# Substitutions in a minibinder against a secreted Streptomyces protein

The starting design was a 66-residue minibinder with three helices, two of which rested against its target, a secreted protein from Streptomyces.

Target sequence: MRFSGKALFTVGAASALMLLSPSIASAAYYGSETDYATSSYPADVDQHWEYIGITGVGVSFTGLGDWFKVHDTKKDGYAAVVEWHDVDGTRSGACVSKLGGGTSGGCNKNFYEGHEIEFRAALYNNGTFVRASAWTHSYA

Starting binder: QLSPADAAIIERFLRRAARELDRMGLSISRFRRDVRRFIRRGPRNPALLIQDLEYLKERFIRRRRR

Computed backbone of the complex, before any changes:
């Protein structure tokens, strides 16, 4: 009877980012937390996706699991980016897609429940800001 | 690090905002704190500075109307 529950499968997504010394802004992208989007994200959460976009990039956020989704909608060589910050805390950052035009990607975060998260769509060329949407907001 | 030109734009904006917020009974000191925090969070884009400041003022007012 001792081993029936020992199949433990901890996906060790360590919060190593929480160990950063945040004293100097050094990234080419907005904020201090840079994540690179992957093609893995929840496809069937179809509520609470707050969306905003401009030509070349659309972005969204859901507080169900704290996901940003980024759509790179043109093959223009620009990186499609979500720029975000936690209004009720001190964190800020970017979810960067380098997956290519016509792709979607996601970044998973771990915001405090109920915090207001501001975000916008932005385009970057080789780490240089090009343009962005207005800000919008949602809640973690 | 804030350029002298950006600092001047921010201070001019804050003077105008102070009059508006005062008419609403809202604290310019708290709003100045929000602006400082925003500026510290990441790269600034001078072309968006006024747009970002207007957004911050609208957010500040919205959060106080509850």

On the binder's helix 2, Phe38 lay against target Trp135 and Arg41 against target His85. On helix 3, Tyr55 met target Glu118 and Trp135, while Arg59, Arg62 and Arg63 formed salt bridges with the target's acidic Asp88, Glu116 and Glu118. All structures and binding effects described here were predicted by a model, not measured in a laboratory.

## Round 1: R41F

Binder Arg41, which leaned on target His85, became phenylalanine. This shifted predicted binding unfavorably, and the variant could not be placed reliably. The arginine may have helped hold the starting orientation.

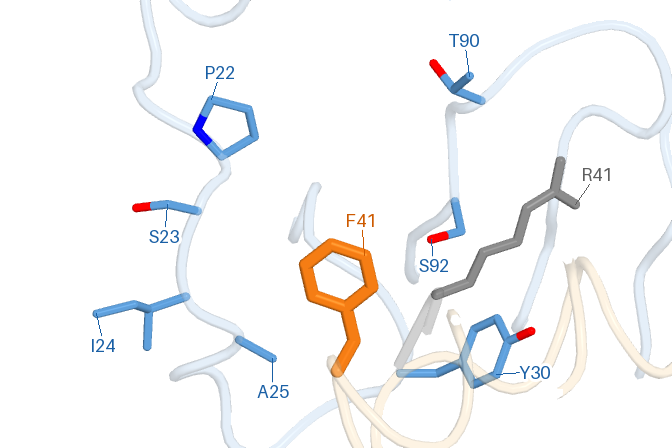
R41F on the earlier pose, with the old side chain gray, the new one orange and target residues, including Tyr30, Thr90 and Ser92, blue. In every panel, a dashed line is a polar contact in that particular model; the text follows the consensus of the predictions, so the two can differ.

## Round 2: F38Y

Next came a hydroxyl on binder Phe38, the ring against target Trp135. Relative to the running best, predicted affinity was lowered. No convincing pose emerged, perhaps because a polar group was costly to bury there.

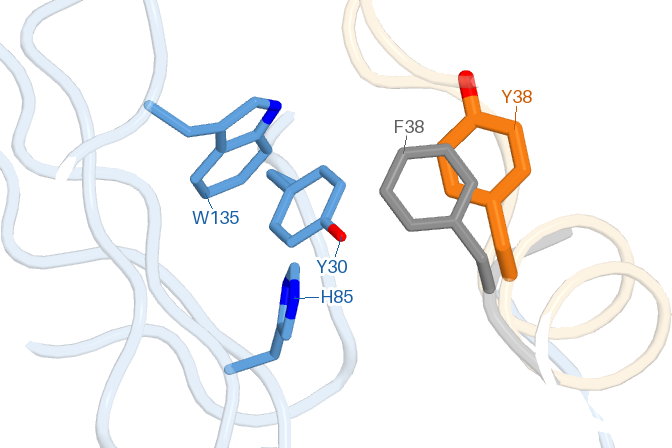
F38Y on the earlier pose, with target Tyr30, His85 and Trp135.

## Round 3: N45K/R63Y

The binder's loop residue Asn45 had no stable contact, while its Arg63 touched target Val87 and paired with Asp88 and Glu116. The double variant was predicted to bind more weakly. Its placement was uncertain; lost salt bridges are a plausible cause, but neither substitution was isolated.

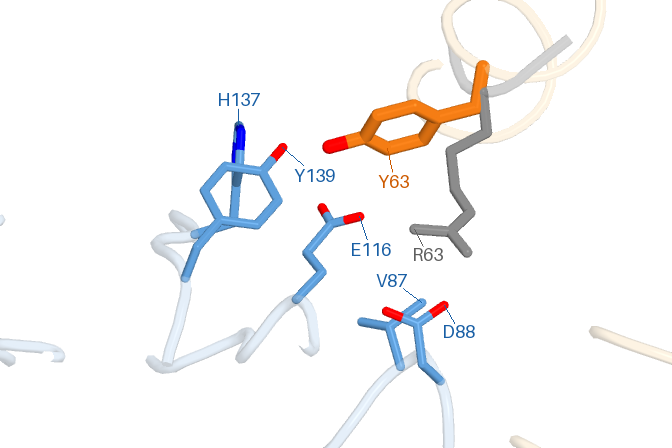
R63Y on the earlier pose, with target Val87, Asp88 and Glu116.

## Round 4: R37Q/D52L

Binder Arg37, in helix 2, had no regular partner, and Asp52, in helix 3, only grazed target Trp135. Replacing both moved modelled binding unfavorably. The pose became unreliable, which those sparse contacts did not explain.

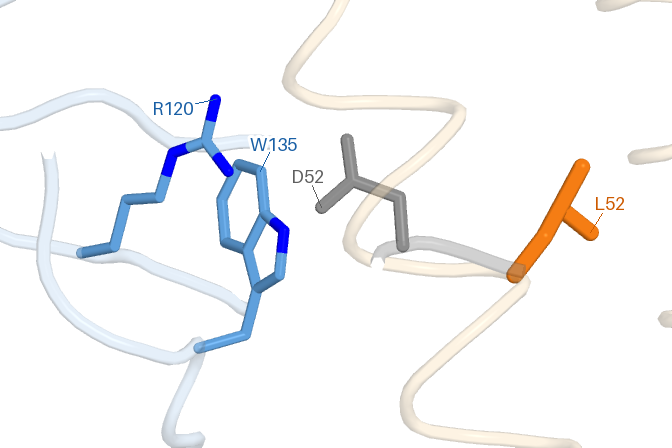
D52L on the earlier pose, with target Arg120 and Trp135.

## Round 5: R59P

Binder Arg59 rested on target Val87 and formed a salt bridge with Glu118. With proline there, computed affinity fell. No clear binding mode remained, probably because proline removed the charge, and it may also have distorted helix 3.

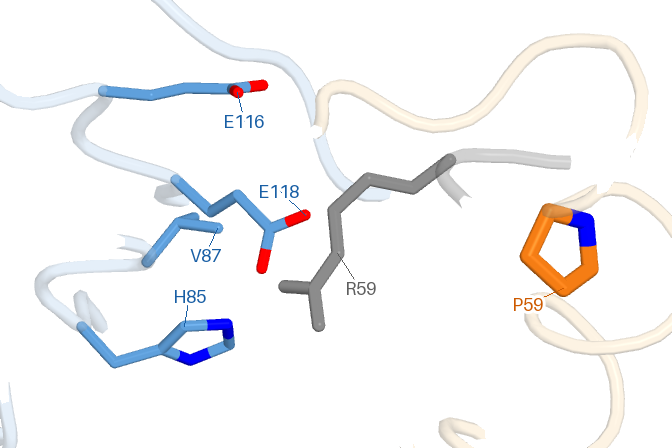
R59P on the earlier pose, with target Val87 and Glu118.

## Round 6: N45I

Isoleucine replaced binder Asn45, which lacked a consistent target partner. Against the running best, still the starting design, the variant was predicted to bind less tightly. Its position was unresolved, hinting that asparagine supported the loop's shape.

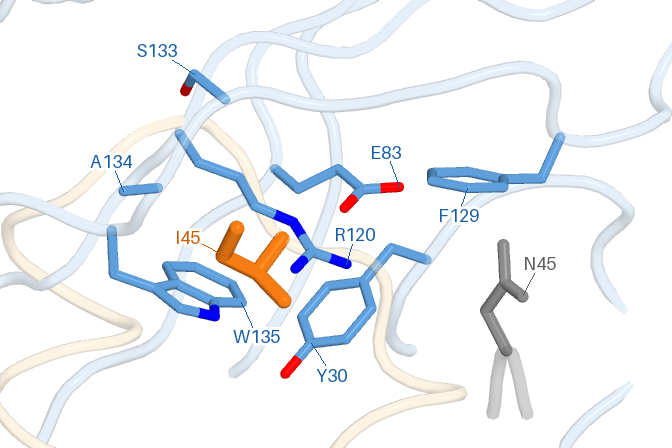
N45I on the earlier pose, with target Arg120, Phe129 and Trp135.

## Round 7: R36A

Binder Arg36, in helix 2, made no lasting target contact. Trimming it to alanine shifted predicted binding favorably, and R36A was carried forward. Ala36 had no partner either, but binder Gln51 now met target Ala134, and binder Arg62 hydrogen-bonded to target Tyr139. Alanine may have steadied the helix by easing repulsion among its many arginines.

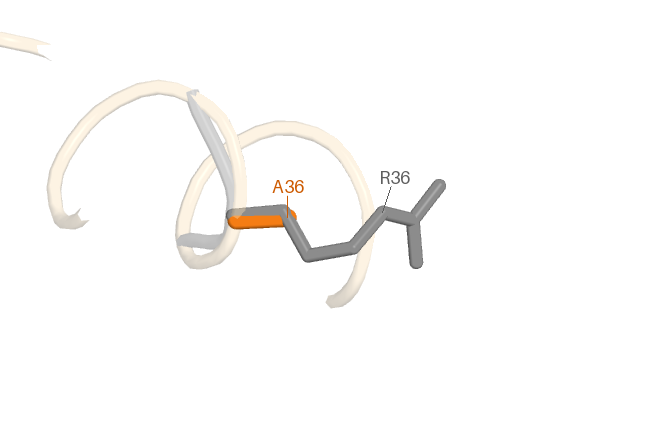
R36A, with the old binder laid onto the new pose.

## Round 8: P43V/R63H

In the binder's loop, Pro43 touched target Phe129, and its backbone hydrogen-bonded to target Arg120. Binder Arg63 still bridged target Asp88 and Glu116. Replacing both lowered predicted affinity sharply. The pose was unsettled; a looser loop, lost charge or both could be responsible.

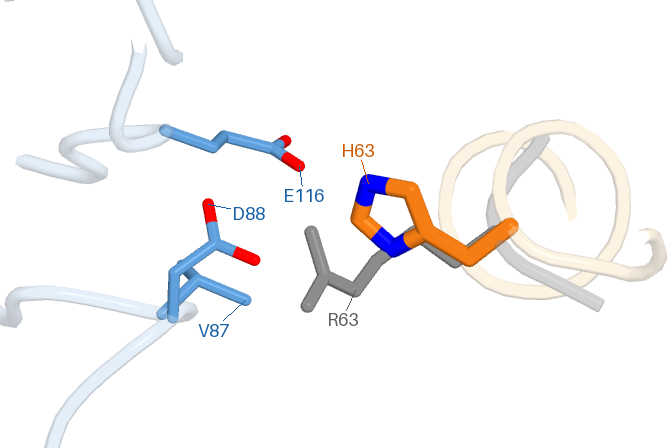
R63H on the earlier pose, with target Val87, Asp88 and Glu116.

## Round 9: L48H

Binder Leu48, in helix 3, nestled against target Ser133 and Ala134. The histidine variant was predicted to bind far more weakly than the running best. It found no dependable placement, possibly because a rigid ring fitted poorly there.

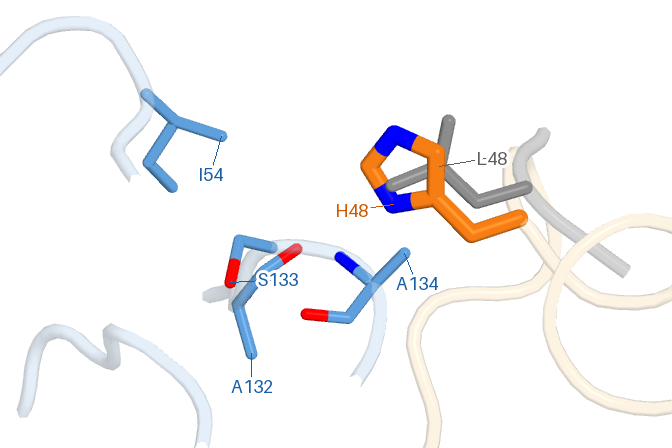
L48H, with target Ala132, Ser133 and Ala134.

## Round 10: N45A

By now, binder Asn45 hydrogen-bonded to the backbone of target Ala132. Alanine there made modelled binding much less favorable, and the pose became doubtful. That bond may have mattered, but N45I had lost ground before it appeared, again suggesting a role in loop shape.

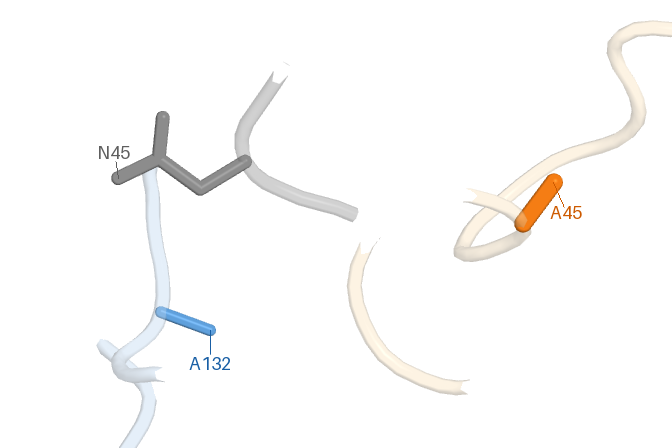
N45A on the earlier pose, with target Ala132.

## Round 11: R59H

Histidine replaced binder Arg59, the salt-bridge partner of target Glu118. Computed affinity dropped steeply, with no trustworthy pose. Histidine is shorter and mostly neutral, so this result, like R59P, suggested a need for a long, positive side chain.

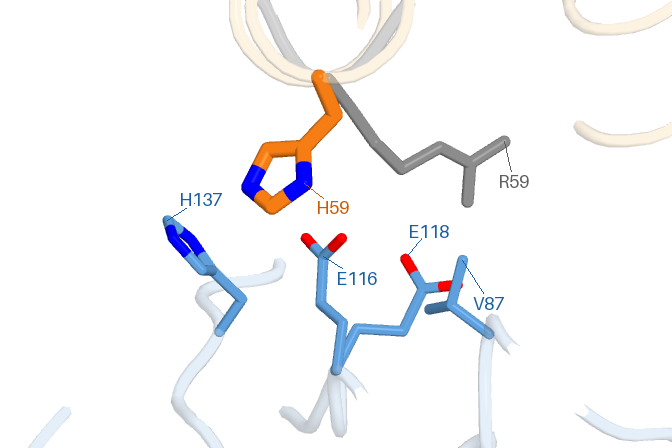
R59H on the earlier pose, with target Val87, Glu116 and Glu118.

## Round 12: R41F/L48Q

Binder Arg41 hydrogen-bonded to target His85 and paired with Glu118, while binder Leu48 lay against target Ser133 and Ala134. The double variant was predicted to bind more tightly, and both substitutions joined R36A.

The binder shifted. Its Phe41 settled against target Tyr30 and Gly31, its Gln48 brushed target Arg120, and its Ile39 reached target Leu20, although its Arg62 lost the hydrogen bond to target Tyr139. New nonpolar contacts may have outweighed the lost polar ones. R41F alone had fared worse in the starting design, so it probably depended on L48Q, R36A or both.

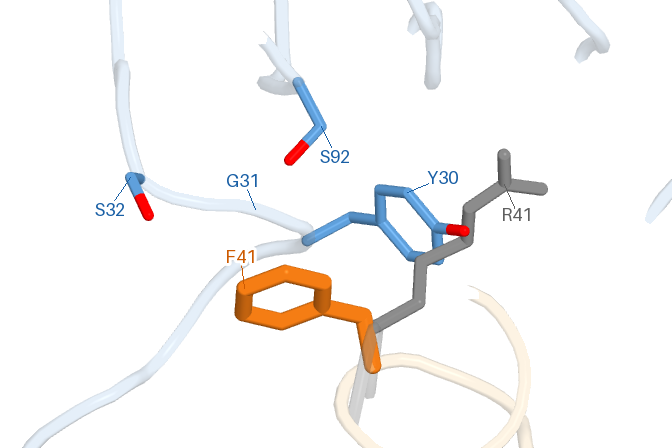
R41F, with the old binder laid onto the new pose beside target Tyr30, Gly31 and Ser32.

## Round 13: A47Q

Binder Ala47, in helix 3, had no persistent target contact. Glutamine there shifted predicted binding favorably and was kept. Gln47 gained no partner itself, but the pose moved again, bringing binder Asp52 against target Trp135. The benefit was presumably indirect.

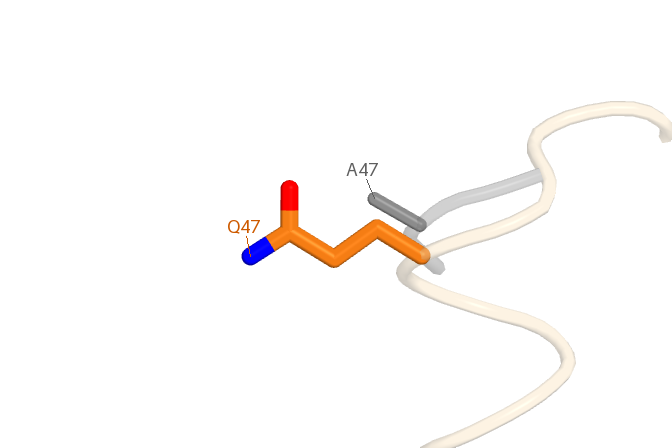
A47Q in close-up.

## Round 14: I10V

Binder Ile10, in helix 1, had no regular hold on the target. Shortening it to valine greatly lowered predicted affinity. Val10 also lacked a partner, and binder Arg66 lost its salt bridge to target Glu116. Altered packing between the helices might have carried through to the interface.

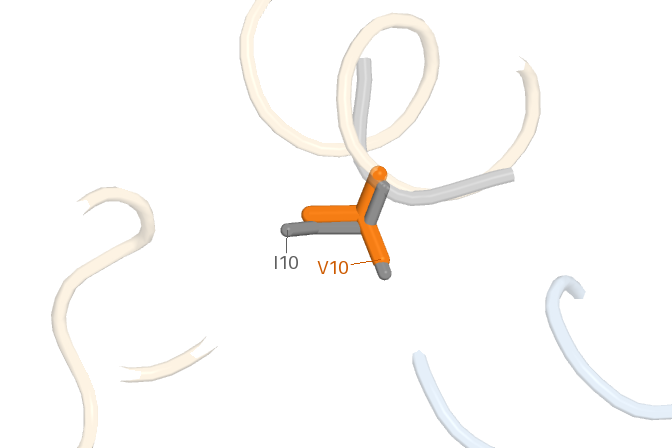
I10V in close-up.

## Round 15: N45Y

Binder Asn45, once more without a stable contact, became tyrosine. The variant was predicted to bind far more weakly than the running best. Its orientation was uncertain, as with every replacement here, consistent with a loop that relied on asparagine.

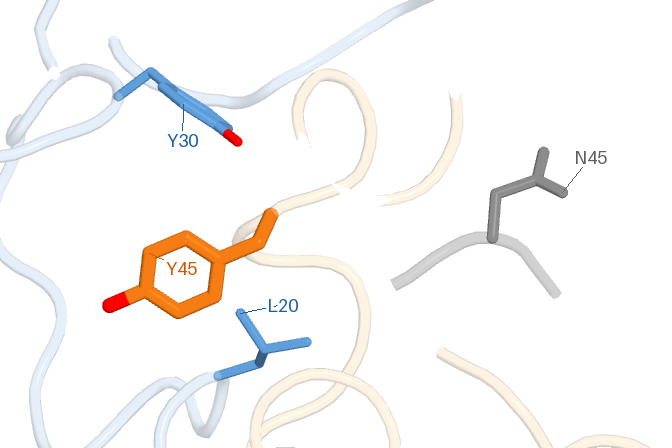
N45Y on the earlier pose, with target Leu20 and Tyr30.

## Round 16: L14K

Binder Leu14, in helix 1, did not consistently touch the target. Lysine there caused a large unfavorable shift in modelled binding. No credible pose remained, perhaps because the charge disrupted the binder's hydrophobic core.

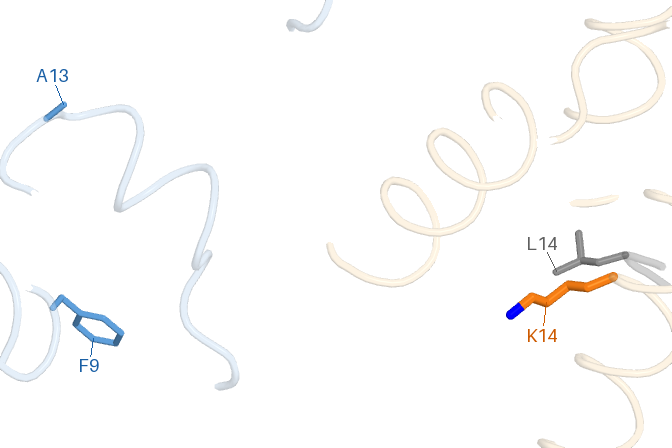
L14K, with target Phe9 and Ala13.

## The final design: R36A/R41F/A47Q/L48Q

The best design came from round 13. It had a confidently modelled interface and was predicted to bind far better than the start.

Final binder: QLSPADAAIIERFLRRAARELDRMGLSISRFRRDVARFIRFGPRNPQQLIQDLEYLKERFIRRRRR

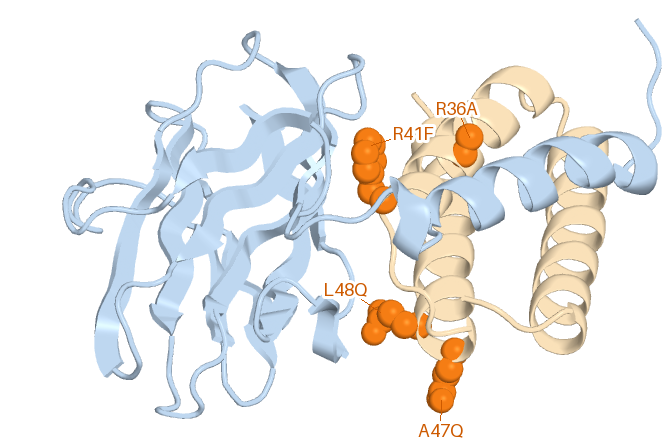
The final complex, with the target pale blue, the binder pale orange and the side chains changed by R36A/R41F/A47Q/L48Q as orange spheres.

## What this target wants from a binder

The predictions favored long, positive side chains facing the target's acidic patch. In the final design, binder Arg59 paired with target Glu118, Arg63 with target Asp88 and Glu116, and Arg62 and Arg66 with target Glu116. Binder Asp52 supplied the opposite charge for target Arg120.

They also favored aromatic and nonpolar contacts nearby: binder Phe38 and Tyr55 against target Trp135, Ile39 against target Leu20, and Pro43 against target Phe129. Binder Phe41, against target Tyr30, was favored only in designs that also carried Ala36 and Gln48. Glutamine at binder position 47 helped without a steady contact of its own.

The predictions argued against replacing binder Arg59, adding a hydroxyl to Phe38 or putting histidine at position 48. Losing Arg63 also looked risky, though it was never changed alone. Finally, they favored keeping binder Ile10, Leu14 and Asn45, which made no lasting target contact in the final design but may have maintained the shape that the interface needed.